Nanobody design against a Pseudomonas Knr4/Smi1-like domain-containing protein

Target sequence: MDFEIFERLIDDARQRQPIWFELETDQPPNASQIQHAQQQLNCLLPDDYLRFISRHGGGFFALGTVYSLDPDSSLNLVQLNQQYAALRGQHVLFSDNGCGDLYGFAIRDGRCLPRVSIYRHDDERWSSFAPADFLQFLLAHCVNYQERT

Starting nanobody, numbered sequentially along the chain: QVQLVESGGGLVQAGGSLKVSCAASGRTSSINSMAWFRQAPGKEREFVSGILWNGAARYADSVKGRFTISRDNTKNTVSLQMDSLKPEDTAVYYCAASSTGGGGFFLVDALDYWGQGTQVTVSS

Modelled complex:
């Protein structure tokens, strides 16, 4: 999905449901913090993920969570990937549903694929997720809370 | 089915401290996020603090720096340590929980389970 289209949809959600955005987000990372995180992970993060957190900070975001690169956050991506190292396999974790399932980017050749995968605790397996586009995932996960009827 | 029971409320002088706790029972494996709300007489229920299963927490601006939420997943309890209490903190404090994930615990409609509340009164 185009990042500018994503941004317009977020702005529309802010206008329609400003209360969803009342929680403070994490601090957006600077370039040094991004480089450090990628060194610790030994892989490059997806471009759309980096654009999102540089613009919006991550952590708590509207109705969902997105692991951030803020070193002071309890939702820090590097720390949570270390905590769940046994479950990640060849993925970088970037969110969860709070029910035991994890969302991640599969790693190939030292780079995260720009597609969402899910670890389902019931199956103890990684599989593809729909929507697989990260920005579309965020729209569904963070801003489509229960209002559709 | 999950039942939430608050405890620890009472009367305290302004500037004092109080700790309220919430014990969850029943099918507690379905609980993801927990939160504290409060309601003063004649006012709407308002968000105080919330905490995810992994300990990530947020606070309403009015309580930041004075209140601390904590969670013990082995005991299925959430606690709210309230320091530097003010008369405007006087309210019934409600524990709430959600079976669905995410950061929406600051919205009343996102919480599936509610306790009966515990009264906190801060005298001047």
């Amino acid at each position: 999905m185009d990042f500018e289209i994503f941004e317009r949809l977020i702005d529309d959600a802010r206008q329609r449901q400003p209360i969803w955005f009342e929680l403070e987000t994490d601090q957006p990372p600077n370039a040094s913090q991004i480089q450090h995180a990628q060194q610790q992970l030994n892989c490059l993060l997806p471009d759309d993920y980096l654009r999102f957190i540089s613009r919006h900070g991550g952590g708590f975001f509207a109705l969902g969570t997105v692991y951030s690169l803020d070193p002071d956050s309890s939702l820090n991506l590097v720390q949570l990937n270390q905590q769940y190292a046994a479950l990640r396999g060849q993925h970088v974790l970037f969110s969860d549903n709070g029910c035991g399932d994890l969302y991640g980017f599969a790693i190939r050749d030292g780079r995260c694929l720009p597609r969402v995968s899910i670890y389902r605790h019931d199956d103890e397996r990684w599989s593809s997720f729909a929507p697989a586009d990260f920005l579309q995932f965020l729209l569904a996960h963070c801003v489509n809370y229960q209002e559709r009827t | 089915q999950v039942q939430l029971v608050e405890s620890g409320g009472g009367l305290v002088q302004a500037g004092g401290s109080l700790k309220v706790s919430c014990a969850a029972s029943g099918r507690t494996s379905s609980i993801n996020s927990m939160a504290w709300f409060r309601q003063a007489p004649g006012k709407e229920r308002e968000f105080v603090s919330g905490i995810l299963w992994n300990g990530a927490a947020r606070y309403a601006d009015s309580v930041k720096g004075r209140f601390t939420i904590s969670r013990d997943n082995t005991k299925n309890t959430v606690s709210l340590q309230m320091d530097s209490l003010k008369p405007e903190d006087t309210a019934v404090y409600y524990c709430a929980a959600s079976s669905t994930g995410g950061g929406g615990f600051f919205l009343v409609d996102a919480l599936d389970y509610w306790g009966q509340g515990t009264q906190v009164t801060v005298s001047s």

All structures and binding outcomes here were computed, and none was checked by experiment.

Variant 1. The binder mutation A56Y, in CDR2, came out far behind the starting sequence in the prediction. A56 had rested against target F60 and L75, and with tyrosine the complex could not be modelled reliably. The ring may have lacked room among its neighbours.

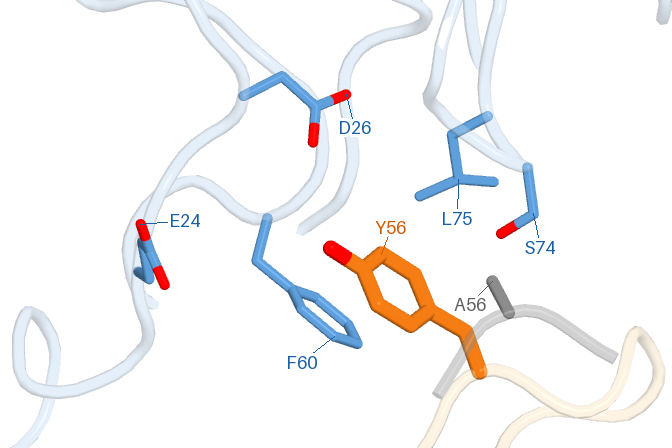
A56Y is shown near target D26, F60 and L75, with the old side chain gray, the new one orange and target residues blue. Each close-up shows one of several predicted models, with close polar atoms joined by dashes; the text goes by what most predictions agree on, which may be fewer bonds.

Variant 2. A56N brought a large predicted loss. It put a polar amide where a methyl group had met target F60 and L75, plausibly a poor match for that hydrophobic surface. No dependable binding geometry emerged.

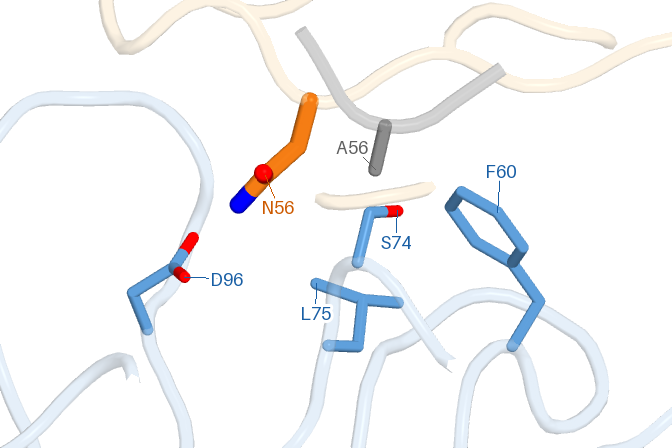
A56N is shown with target F60, S74, L75 and D96.

Variant 3. G102T and F105W, both in CDR3, were together predicted to impair binding. Binder G102 had grazed target L63, G64 and N97, while F105 lay against target F60. Both mutations added bulk, but the binder's placement became uncertain and neither could be singled out.

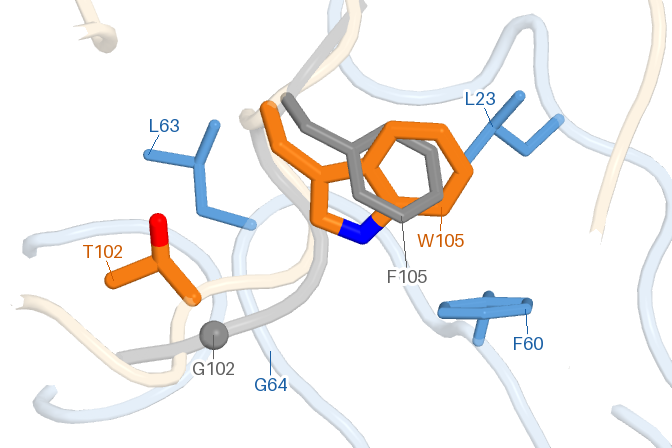
G102T and F105W appear with target L23, F60, L63 and G64.

Variant 4. R58I, in CDR2, was predicted to impair binding severely. The arginine had leaned on target L23 and F60, hydrogen-bonded to the E24 backbone and formed a salt bridge with D26. Isoleucine could supply neither polar interaction and placed a branch close to the backbone. No reliable complex showed which difference mattered.

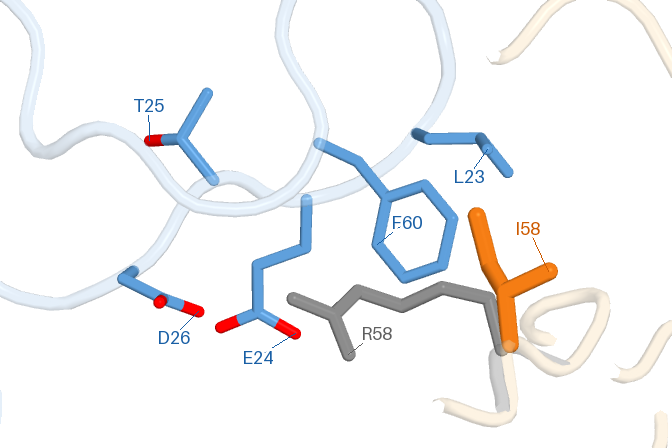
R58I is overlaid on the parent's pose, beside target L23, E24, D26 and F60.

Variant 5. With A56F, the design fell far behind in the prediction and had no well-defined binding mode. Phenylalanine should have suited target F60 and L75 chemically, so crowding seemed a likelier problem than polarity.

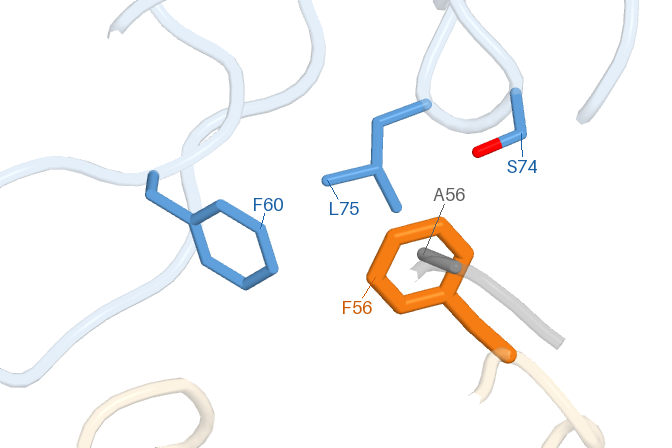
A56F is shown with target F60, S74 and L75.

Variant 6. N54I, in CDR2, gave a predicted loss. The asparagine had only brushed target L75 and L80, and offering those leucines a hydrophobic partner left the docking uncertain. Such light contacts did not explain the result.

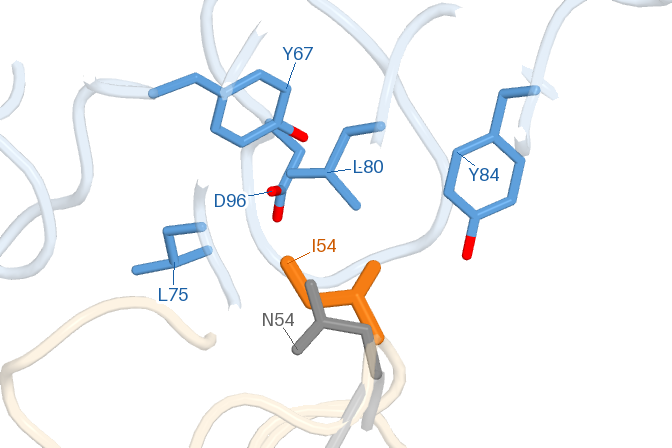
N54I appears among target Y67, L75, L80, Y84 and D96.

Variant 7. F105W alone produced a large predicted loss. The phenylalanine's contact with target F60 gave way to an unresolved interface, suggesting that the larger indole fitted poorly. This mutation could have been enough to account for the loss in variant 3.

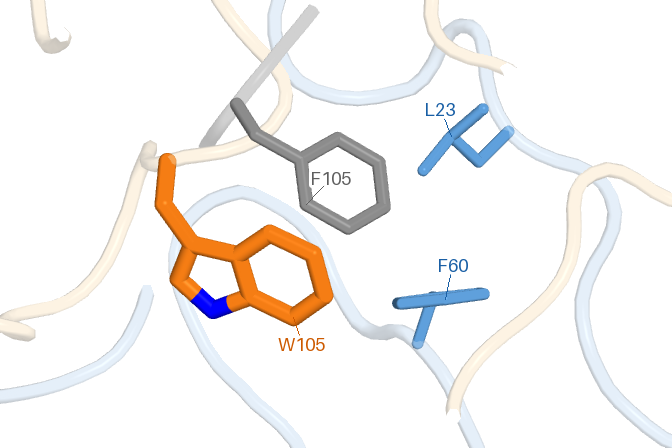
F105W is shown with target L23 and F60.

Variant 8. A56I came out far behind in the prediction, without a trustworthy model of the complex. Like the other replacements tried here, isoleucine was larger than alanine. In this parent sequence, space beside target F60 and L75 appeared tight whatever the chemistry.

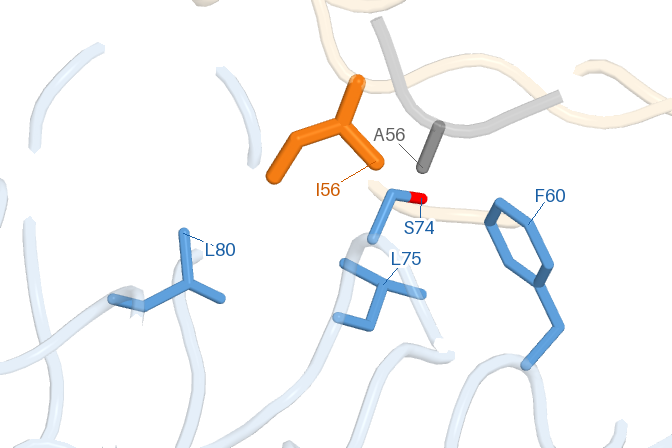
A56I is shown with target F60, S74, L75 and L80.

Variant 9. N32L in CDR1, combined with G101Y in CDR3, was predicted to impair binding greatly. Binder N32 had sat against target G98, and G101 had made a backbone hydrogen bond with target N97. Either mutation might have disturbed the close approach to this loop, but the uncertain model could not distinguish them.

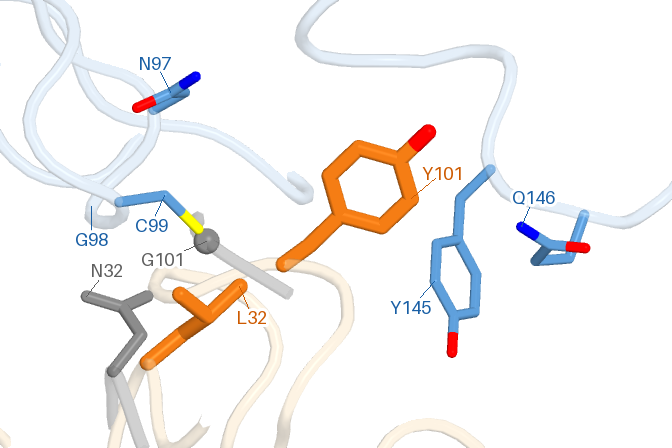
N32L and G101Y are overlaid on the parent's pose, near target N97, G98, C99 and Y145.

Variant 10. The CDR2 pair L52F and N54V led to a large predicted loss. Binder L52 had contacted target F60, while N54 skimmed target L75 and L80. No convincing complex remained, and the effect of the larger ring could not be separated from that of the branched valine.

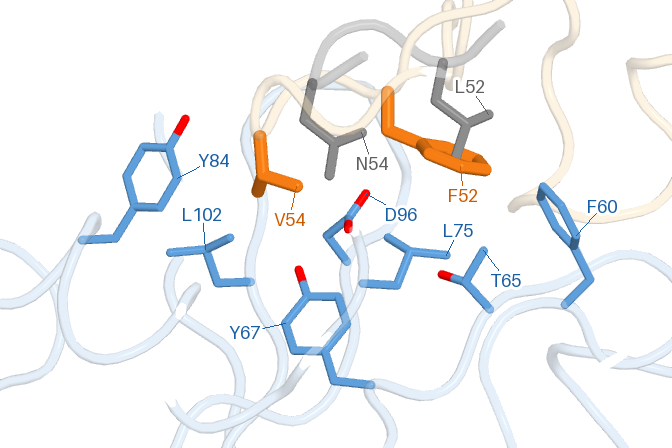
L52F and N54V appear with target residues including F60, Y67, L75 and Y84.

Variant 11. R58G came out ahead in the prediction and became the parent sequence. Glycine gave up the salt bridge to target D26 and the hydrogen bond to the E24 backbone, retaining only a faint touch on L23 and F60. The contacts did not explain the gain. Since isoleucine had lost at this position, the benefit may have come from glycine's small size or flexibility rather than from removing the charge.

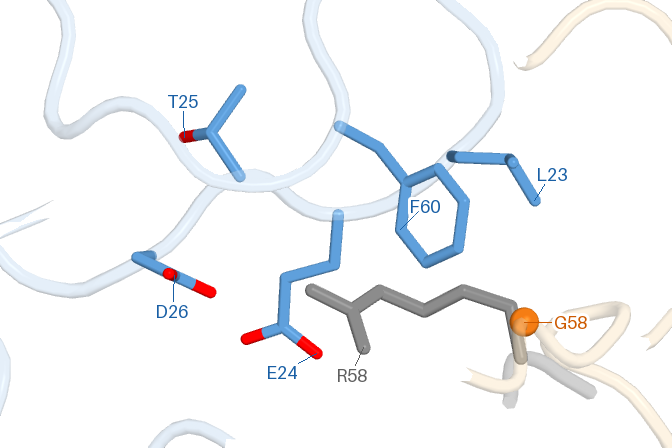
R58G is shown with target L23, E24, D26 and F60.

Variant 12. A56Y, now alongside binder G58, was predicted to improve binding and was carried forward. Where alanine had reached target F60 and L75, tyrosine also lay against D26 and G59, and hydrogen-bonded to D26 and the F60 backbone. Elsewhere, binder N32 gained a hydrogen bond to the target G98 backbone. Binder L52 lost its packing with target F60, W53 its hydrogen bond to target D96, and L107 its packing with target I19. Only position 58 distinguished this design from variant 1, so removing the arginine had probably opened room for tyrosine near target D26.

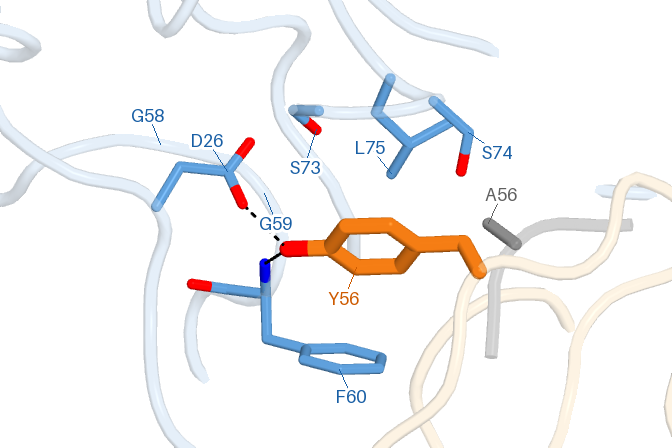
A56Y appears with target residues including D26, G59, F60 and L75.

Variant 13. G55K with Y56W fell far behind the new parent sequence in the prediction, leaving the binder's position unclear. Binder G55 had grazed target S74, and Y56 had engaged target D26 and F60. Tryptophan lacked the tyrosine hydroxyl and lysine may have strained the CDR2 loop, though neither effect was isolated.

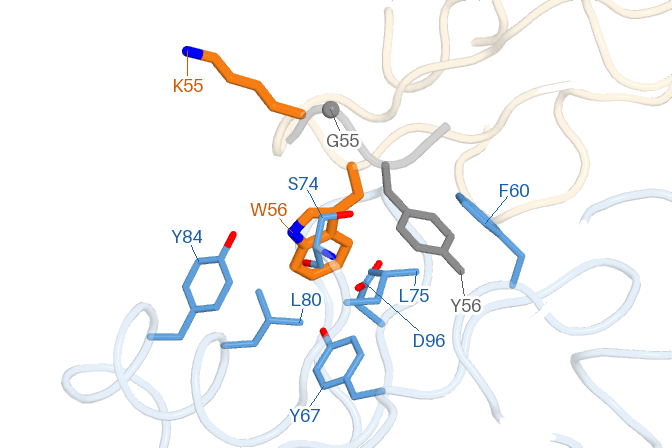
G55K and Y56W are shown with target residues including F60, S74 and L75.

Variant 14. A large predicted loss followed the binder mutations G58I and T100L. G58 had lightly touched target L23 and F60, as T100 in CDR3 had touched target N97 and C99. No reliable arrangement was found. Isoleucine may have crowded binder Y56, but T100L could also have contributed.

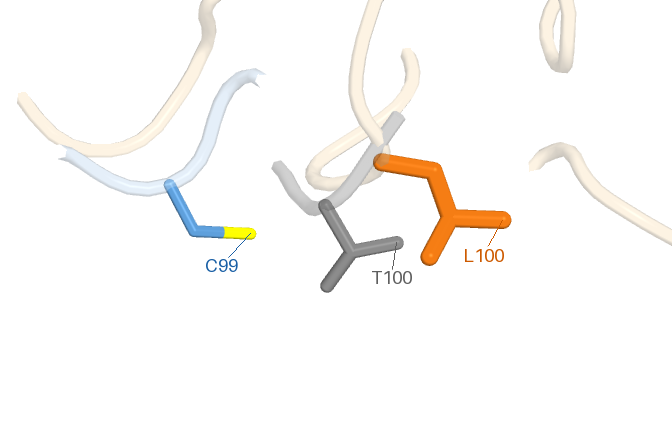
T100L is overlaid on the parent's pose, beside target C99.

Variant 15. G104A and F106L, in CDR3, gave a predicted gain, and both entered the parent sequence. Alanine preserved the glycine's backbone hydrogen bond with target L63. Leucine kept the phenylalanine's contacts with target I19 and L23 but dropped those with W20 and L63. Alanine may have steadied the loop, or leucine may have fitted the hydrophobic patch more easily, but the credit belonged to the pair.

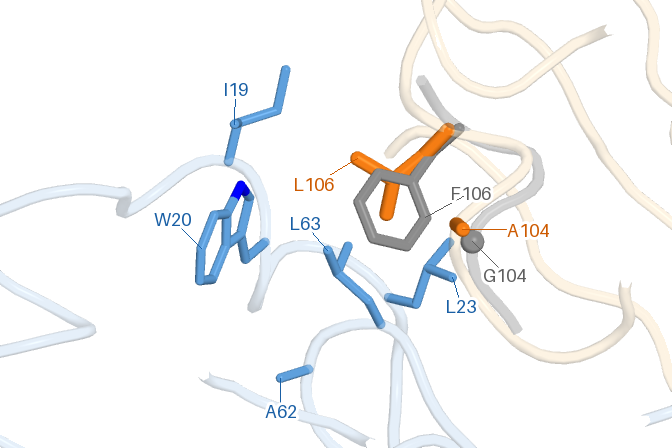
G104A and F106L appear with target I19, W20, L23, A62 and L63.

Variant 16. A57T in CDR2, together with V108P in CDR3, came out behind in the prediction. Binder position 57 only brushed target F60 before and after, and position 108 had no consistent target contact in either design. The contacts offered no explanation, although a change in loop shape was possible.

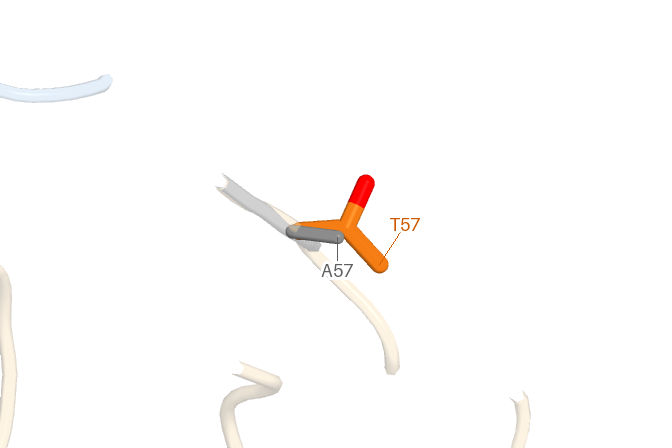
A57T is shown with no target residue near enough to be drawn.

Variant 17. The binder mutations Y56D and G58S were predicted to impair binding sharply, and no credible complex was obtained. Aspartate removed the ring that had lain against target F60 and L75 and risked repelling target D26. Serine added a side chain where glycine had skimmed target L23 and F60. The aspartate seemed the likelier cause, but was not tested alone.

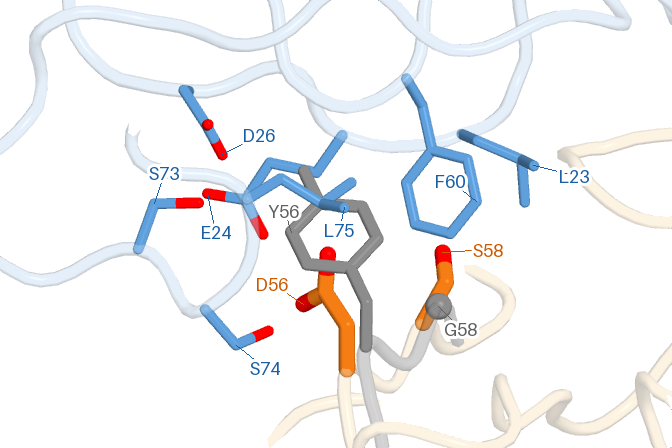
Y56D and G58S appear with target residues including L23, D26, F60 and L75.

The best design was variant 15, carrying A56Y, R58G, G104A and F106L. It came out far ahead of the start in the prediction, with a confidently modelled interface.

Final sequence: QVQLVESGGGLVQAGGSLKVSCAASGRTSSINSMAWFRQAPGKEREFVSGILWNGYAGYADSVKGRFTISRDNTKNTVSLQMDSLKPEDTAVYYCAASSTGGGAFLLVDALDYWGQGTQVTVSS

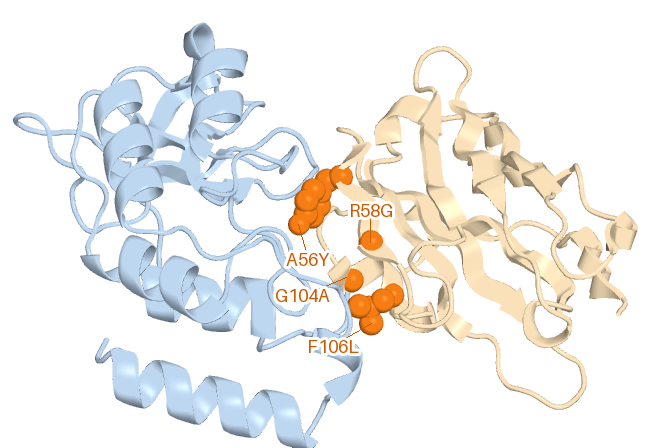
The final complex is shown with the target pale blue, the binder pale orange and the side chains that differ from the start as orange spheres.

The predictions favored hydrophobic cover for target I19, W20, L23, F60, L63 and L75. In the final model, binder F105 met target L23 and F60, L106 met I19 and L23, and L107 met W20, L63 and Y145, while the binder's framework residue F47 also lay against L23. Tyrosine at binder position 56 combined a ring for target F60 and L75 with hydrogen bonds to D26 and the F60 backbone. It was favored with glycine at binder position 58 and disfavored with arginine there.

Polar contacts completed the modelled interface. The small binder residues G103 and A104 made backbone hydrogen bonds with target L63, binder N32 bonded to the target G98 backbone, and binder K64 formed a salt bridge with target E24.

On the binder, the predictions argued against tryptophan at 105, isoleucine at 54 or 58, and enlarging position 56 while R58 remained. Replacing Y56 or enlarging the glycines at 55, 101 and 102 also lost, though only in paired mutations. Overall, the computed interface favored side chains sized to the available space, with enough room beside binder Y56 for it to reach target D26.